# Minibinder substitutions against a molybdate transport regulator

The starting design was a 92-residue minibinder that laid its first two helices against a molybdate transport system regulatory protein from Burkholderiales. All structures and binding changes here were predicted computationally, not observed in experiments.

Target sequence: MRGMVARSTPPLVKPKPAPKLAPKPSLKLRMRVTVGDIIAIGPGKIALLQALDETGSITAAAKSLDMSYRRAWLLIDELNRALKTPAVATAAGGAKGGGSALTDSGRALITLYRQIEDTALQAAKPEIRQLMKLLAT

Starting design: MSEEEIKKNKKTLIEMLEYLIKILKENKTGVYSERFKIIFGGLKEFVNGVLPGVLSEEFEKILEEADEALKNGKSDEEMIKLLEELIEEVKK

Predicted starting complex, target first:
């Protein structure tokens, strides 16, 4: 016996669980701007910049994303080298005392990235609706 | 923090210090690059945020000396020596 019979619980005495609502489908765009083999700009780097803006430090940003610090600083170095103006620079004085912070270029990058995502999603709304109809939910 | 986490974070610190030395050796200008300054700032942030109280008083003294050397525009050779001393202190 391969467990087909043994998989059953007592048949007619066990109450059936209440039906659960099916998970709602969602669409997430993951845009990548590449230069050769390097992902110069992508969802990971943008999320890290947003986390840096929210937390005020690379260490806290990495922690909030469940990312090692080593990965975070490598991503920032790689991003800065891909840009004409760094997205992250050393903060001058102030409360954070020489830590890392977003530059105006870094904020502009996040804004542009999100604007491109929104434009693409708006333009493809009819196709997205058709795609969602193909899902079993 | 576990002993394994401390060991891993010390390894990361050594890798950052070695990367800074590499940047200096590639630099032909005699002026600290913005890239060097950003990564050095990240190293200080890492030490203070991840390894508080873990590193020796001598490490902290040499790190302050490296910070002053950056601010005062000391030579690449002087900075490399300080970064190498920091690596030695982490290994103790």
């Amino acid at each position: 016996m391969r467990g087909m019979v043994a998989r059953s619980t007592p048949p007619l005495v066990k109450p059936k669980p209440a039906p659960k609502l099916a998970p709602k489908p969602s669409l997430k765009l993951r845009m990548r701007v590449t230069v050769g083999d390097i992902i110069a700009i992508g969802p990971g780097k943008i999320a890290l910049l947003q986390a840096l803006d929210e937390t005020g430090s690379i260490t806290a940003a990495a922690k909030s994303l469940d990312m090692s610090y080593r990965r975070a600083w490598l991503l920032i170095d790689e991003l800065n080298r891909a840009l004409k103006t760094p997205a992250v620079a050393t903060a001058a004085g102030g409360a954070k005392g020489g830590g890392s912070a977003l530059t105006d270029s870094g904020r502009a990058l996040i804004t542009l990235y999100r604007q491109i995502e929104d434009t693409a999603l708006q333009a493809a709304k009819p196709e997205i609706r058709q795609l969602m109809k193909l899902l079993a939910t | 923090m576990s002993e394994e986490e401390i060991k891993k974070n010390k390894k990361t610190l050594i890798e950052m210090l070695e990367y800074l030395i590499k940047i200096l050796k590639e630099n032909k200008t005699g002026v600290y690059s913005e890239r060097f300054k950003i990564i050095f700032g990240g190293l200080k942030e890492f030490v203070n945020g991840v390894l508080p109280g873990v590193l020796s008083e001598e490490f902290e003294k040499i790190l302050e000396e490296a910070d002053e050397a950056l601010k005062n525009g000391k030579s690449d050779e002087e900075m490399i020596k300080l970064l190498e001393e920091l690596i030695e202190e982490v290994k103790k």

On binder helix 1, Glu15 formed a salt bridge with target Arg70, Met16 rested against target Tyr69 and Trp73, and Tyr19 lay against target Trp73 and Asp77.

On binder helix 2, Arg35 paired with target Asp77, Ile38 met target Pro86 and Ala89, and Ile39 contacted target Trp73 and Asp77. Binder Lys37 and Gly42 made backbone hydrogen bonds to target Thr90 and Tyr69, respectively. Farther along the helix, Glu45 sat against target Ser57 and Ile58, and Phe46 against target Tyr69.

## Y19K

Y19K, on helix 1, increased predicted affinity over the starting design. Lysine kept the contact with target Trp73 but gave up tyrosine's hydrogen bond to target Asp77. Elsewhere, binder Glu15 reached target Trp73, binder Glu45 hydrogen-bonded to target Ser100, and binder Val50 met target Thr59, so the benefit may have come from a shift in seating. This variant became the current lead.

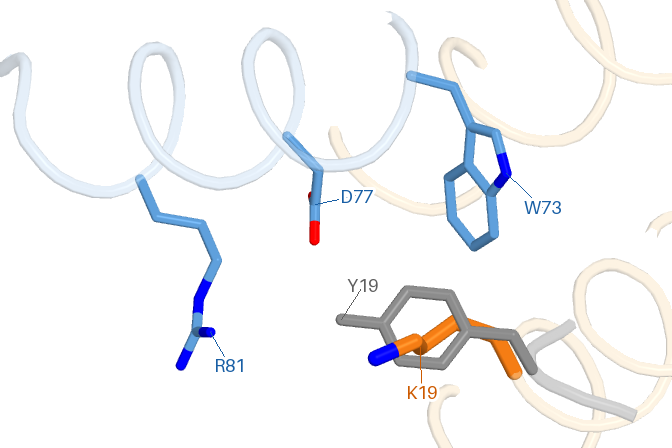
Y19K beside target Trp73, Asp77 and Arg81, with the old side chain gray, the new one orange and target residues blue. Here and below, any dashes link polar atoms that lie close in one sampled model; the description keeps to bonds found in a majority of the models.

## E45V

E45V, on helix 2, was computed to be strongly unfavorable. Glutamate had hydrogen-bonded to target Ser100 and the backbone of target Ile58, which a valine side chain cannot do. That loss is a plausible cause, but the variant could not be placed reliably on the target, leaving its contacts unknown.

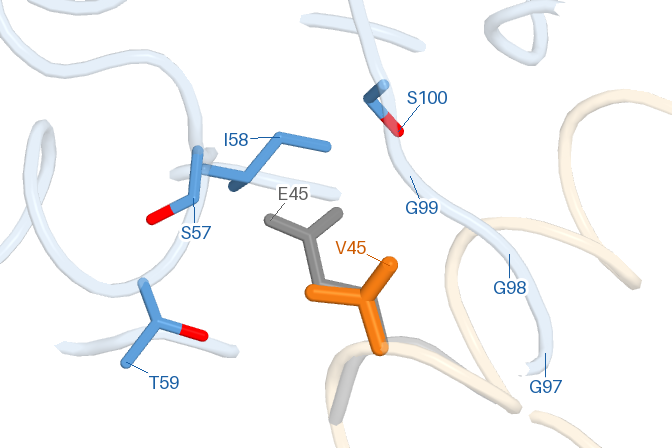
E45V overlaid on the earlier design's pose, near target Ser57, Ile58 and Ser100.

## K44T

K44T, on helix 2, made a much poorer predicted binder. Lysine had only grazed target Gly97 and Gly98, and threonine grazed just the latter. Binder Val50 also left target Thr59, but these small changes do not explain so large a drop.

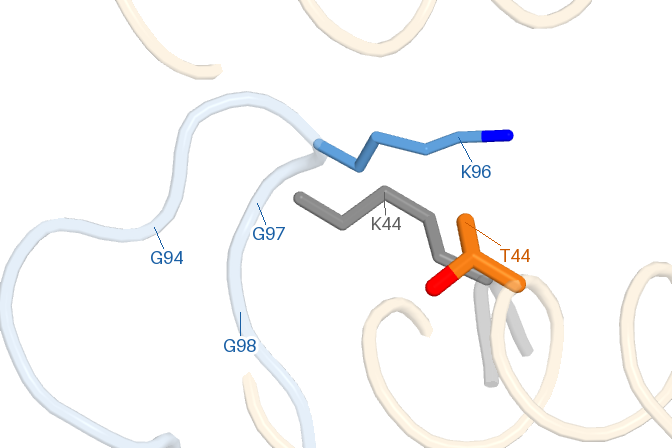
K44T near target Lys96, Gly97 and Gly98.

## K44R

With K44R, predicted affinity decreased sharply. Arginine brushed target Gly97, and binder Val50 again lost target Thr59. Positive charge alone was apparently no replacement for lysine, for reasons the contacts leave unclear.

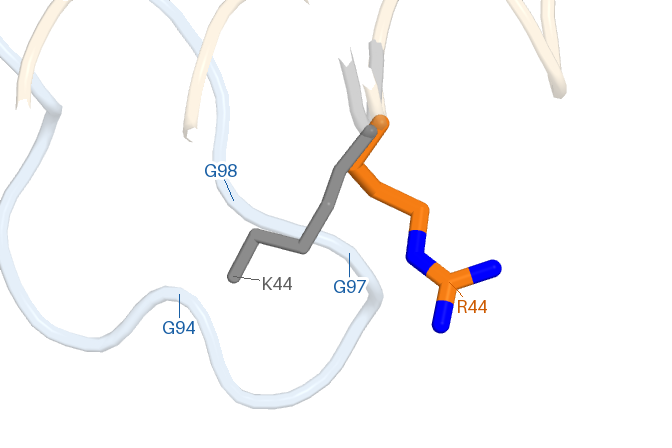
K44R near target Gly94, Gly97 and Gly98.

## K8E

K8E, on helix 1, left predicted affinity about unchanged. Neither side chain had a lasting contact with the target, which probably explains why charge reversal was tolerated. The current lead kept Lys8.

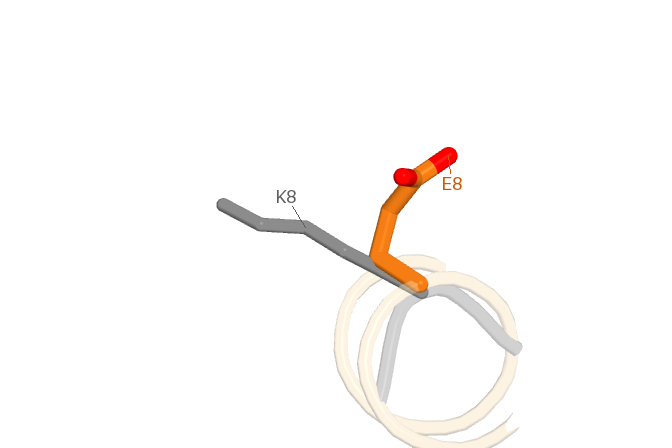
K8E, with no target residue close enough to draw.

## M16L

M16L, on helix 1, was a far poorer predicted binder. Methionine had rested against both target Tyr69 and Trp73, whereas leucine scarcely reached the tyrosine. The contacts that binder Glu15, Glu45 and Val50 had gained with Y19K also disappeared. Methionine's longer, unbranched chain probably fitted these rings better.

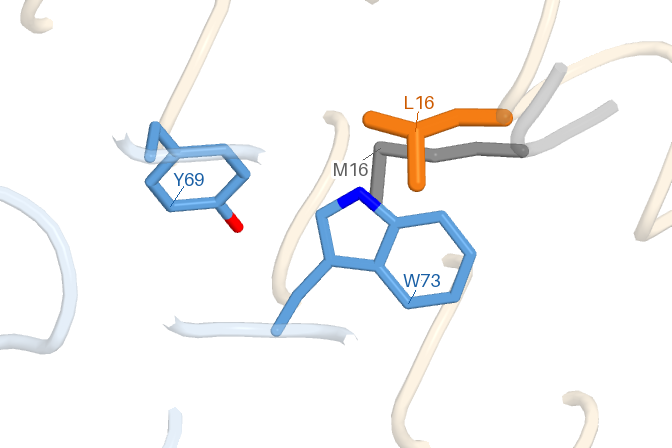
M16L beside target Tyr69 and Trp73.

## I39L

Predicted affinity increased greatly with I39L, on helix 2. In the current lead, isoleucine had only skimmed target Asp77. Leucine settled against target Trp73 and Asp77 and made a backbone hydrogen bond to the tryptophan, while binder Lys19 reached target Leu74.

Moving the side-chain branch farther from the backbone may have allowed a closer fit. This seemingly outweighed the contacts that binder Glu15, Lys37 and Val50 lost with target Trp73, Thr90 and Thr59, respectively. Y19K+I39L became the current lead.

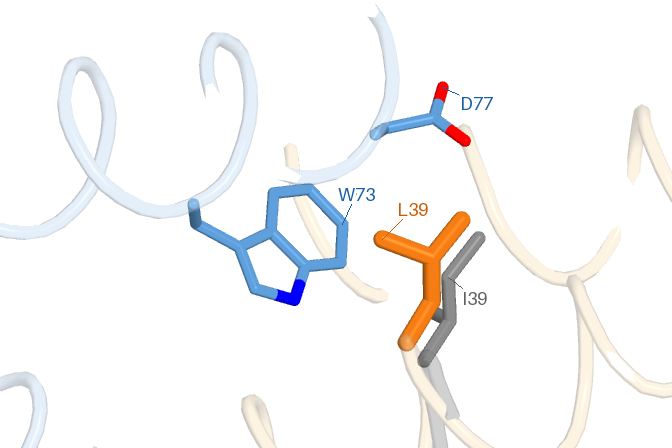
I39L beside target Trp73 and Asp77.

## K19W

K19W was computed to be roughly neutral. Lysine by now formed a salt bridge with target Asp77 while lying against target Trp73 and Leu74. Tryptophan preserved that packing and replaced the bridge with a hydrogen bond, and binder Leu20 met target Trp73. Either side chain seemed able to supply nonpolar surface plus a polar partner for the aspartate. Binder Lys19 was retained.

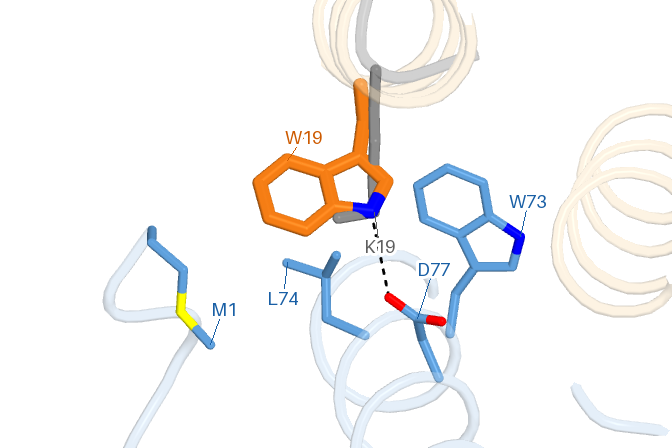
K19W with target Trp73, Leu74 and Asp77.

## E45L

E45L decreased predicted affinity by a wide margin. In this lead, glutamate had lain against target Ser57 and Ile58 and hydrogen-bonded to the backbone of target Ile58 and Thr59. Leucine merely contacted target Gly99. Together with E45V, this suggested that the site favored a hydrogen-bond acceptor over hydrocarbon.

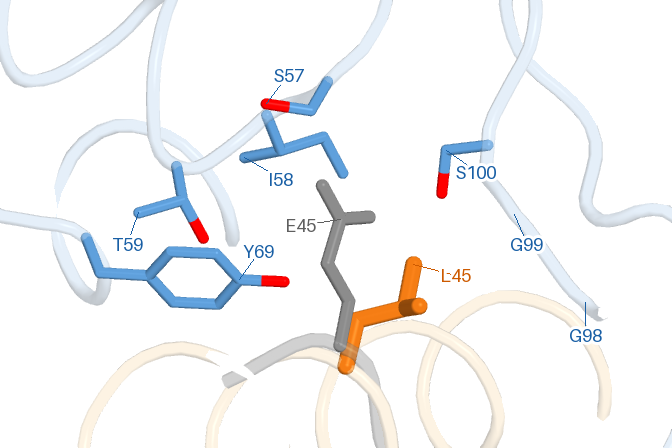
E45L among target Ser57, Ile58, Thr59 and Gly99.

## R35N

R35N, on helix 2, was computed to be highly unfavorable. Arginine had formed a salt bridge with target Asp77 and lain against target Arg81 despite their like charges. The shorter, neutral asparagine offered only a hydrogen bond to the aspartate. Binder Ile38 also shifted from target Pro86 to Val88, and binder Lys19 approached the positive target Arg81. Lost charge and reach probably both mattered.

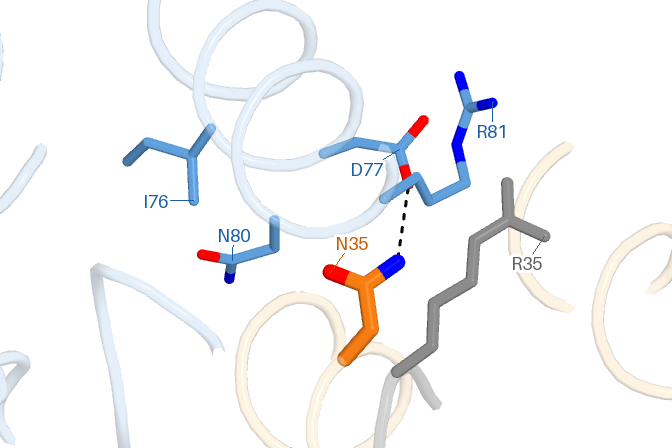
R35N near target Asp77, Asn80 and Arg81.

## F46N

A much poorer predicted binder resulted from F46N, on helix 2. Asparagine still contacted target Tyr69, but a small amide presumably covered that ring less well than phenylalanine had. Neighboring binder Glu45 also lost its packing and hydrogen bond with target Ile58, which may have added to the cost.

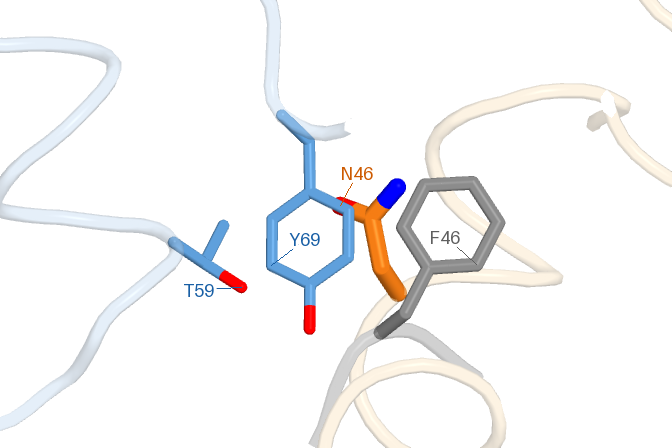
F46N beside target Thr59 and Tyr69.

## R35H

Predicted affinity decreased steeply with R35H. Histidine touched target Asn80 and Arg81 and hydrogen-bonded to the asparagine's backbone, but arginine's salt bridge to target Asp77 was gone. As with R35N, binder Ile38 left target Pro86 and binder Lys19 neared target Arg81. In neither variant did a hydrogen bond appear to make up for the ion pair.

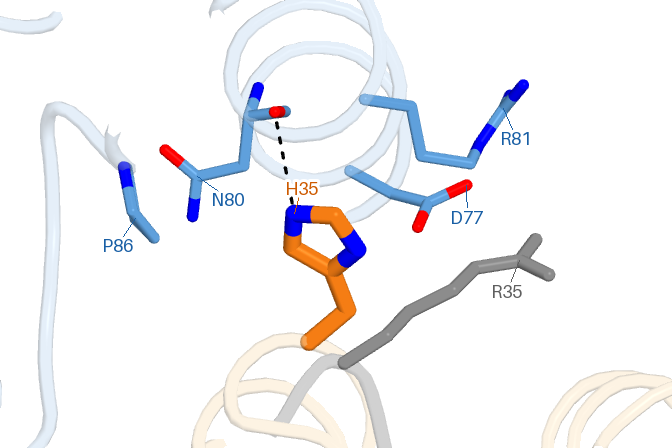
R35H near target Asp77, Asn80, Arg81 and Pro86.

## L39S

L39S was computed to be unfavorable. Serine retained the backbone hydrogen bond and contact with target Trp73 but no longer reached target Asp77, while binder Glu45 picked up target Tyr69. Since leucine outperformed both serine and isoleucine, size and shape both seemed to count here.

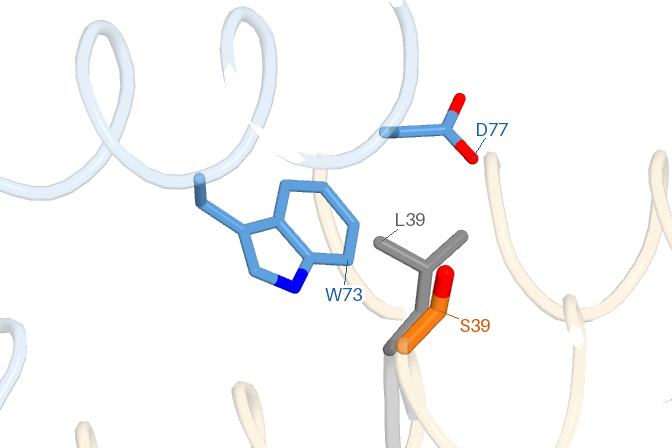
L39S beside target Trp73 and Asp77.

## G42W

G42W, on helix 2, gave a poorer predicted binder. Tryptophan kept glycine's backbone hydrogen bond to target Tyr69 and added contacts with target Ile58, Trp73, Ile76, Val88 and Ser100. However, binder Lys19 lost target Leu74 and its salt bridge to target Asp77, and binder Leu39 lost its hydrogen bond to target Trp73. The bulky ring may have won its contacts by displacing more useful ones.

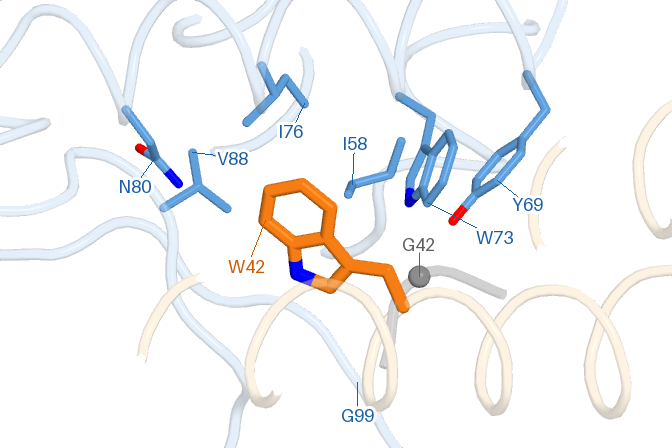
G42W among target Ile58, Tyr69, Trp73, Ile76 and Val88.

## I38T

Predicted affinity held about steady with I38T, on helix 2. Isoleucine had rested on target Pro86 and Ala89, whereas threonine only brushed target Asn80, Val88, Ala89 and Thr90. Binder Lys37 regained its backbone hydrogen bond to target Thr90, perhaps offsetting the looser packing. The substitution was not carried forward.

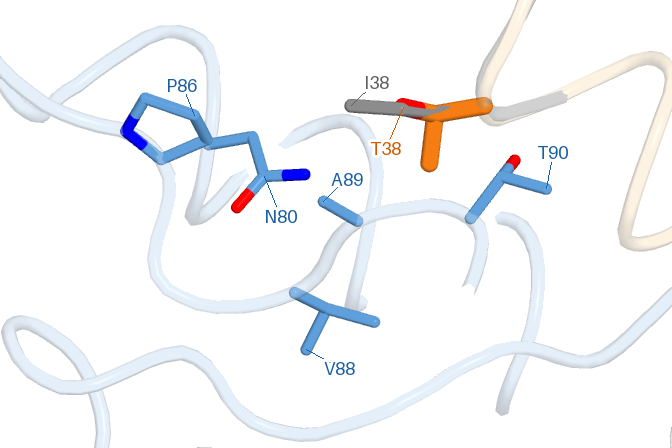
I38T near target Pro86, Val88, Ala89 and Thr90.

## T12D

T12D, on helix 1, was computed to be favorable. Both side chains lay against target Arg70, and aspartate's negative charge plausibly suited it better, although no salt bridge appeared between them. Binder Met16, Leu20 and Val50 also gained contacts with target Arg70, Trp73 and Tyr69, respectively. The substitution joined the current lead.

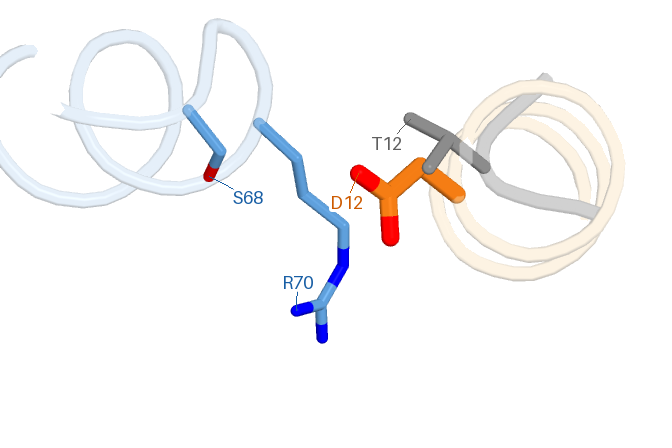
T12D beside target Ser68 and Arg70.

## T12D+Y19K+I39L

The best design overall carried T12D+Y19K+I39L. It was a far better predicted binder than the start, and its interface was modelled with confidence.

Final design: MSEEEIKKNKKDLIEMLEKLIKILKENKTGVYSERFKILFGGLKEFVNGVLPGVLSEEFEKILEEADEALKNGKSDEEMIKLLEELIEEVKK

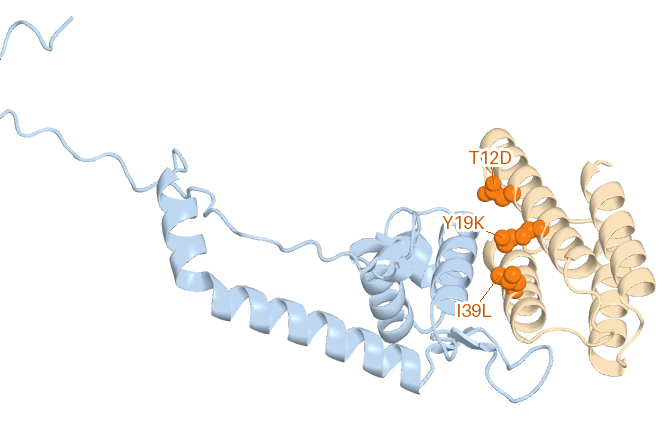
The final complex, with the target pale blue, the binder pale orange and the T12D+Y19K+I39L side chains as orange spheres.

The predictions favored nonpolar packing around target Tyr69 and Trp73, supplied by the binder's flexible Met16, aromatic Phe46 and well-fitting Leu39. Around that patch they favored complementary charges: binder Asp12 and Glu15 by target Arg70, and binder Arg35 and Lys19 by target Asp77, although tryptophan served about as well at position 19. Binder position 45 did best with a hydrogen-bonding glutamate, whose partner varied and was target Ser100 in the final design.

On the binder, the predictions disfavored hydrophobic residues at 45, shorter replacements for Arg35, leucine at 16, small polar residues at 39 or 46, and a bulky ring in place of Gly42. They also favored keeping Lys44 despite its faint contacts, while positions 8 and 38 tolerated the substitutions tried.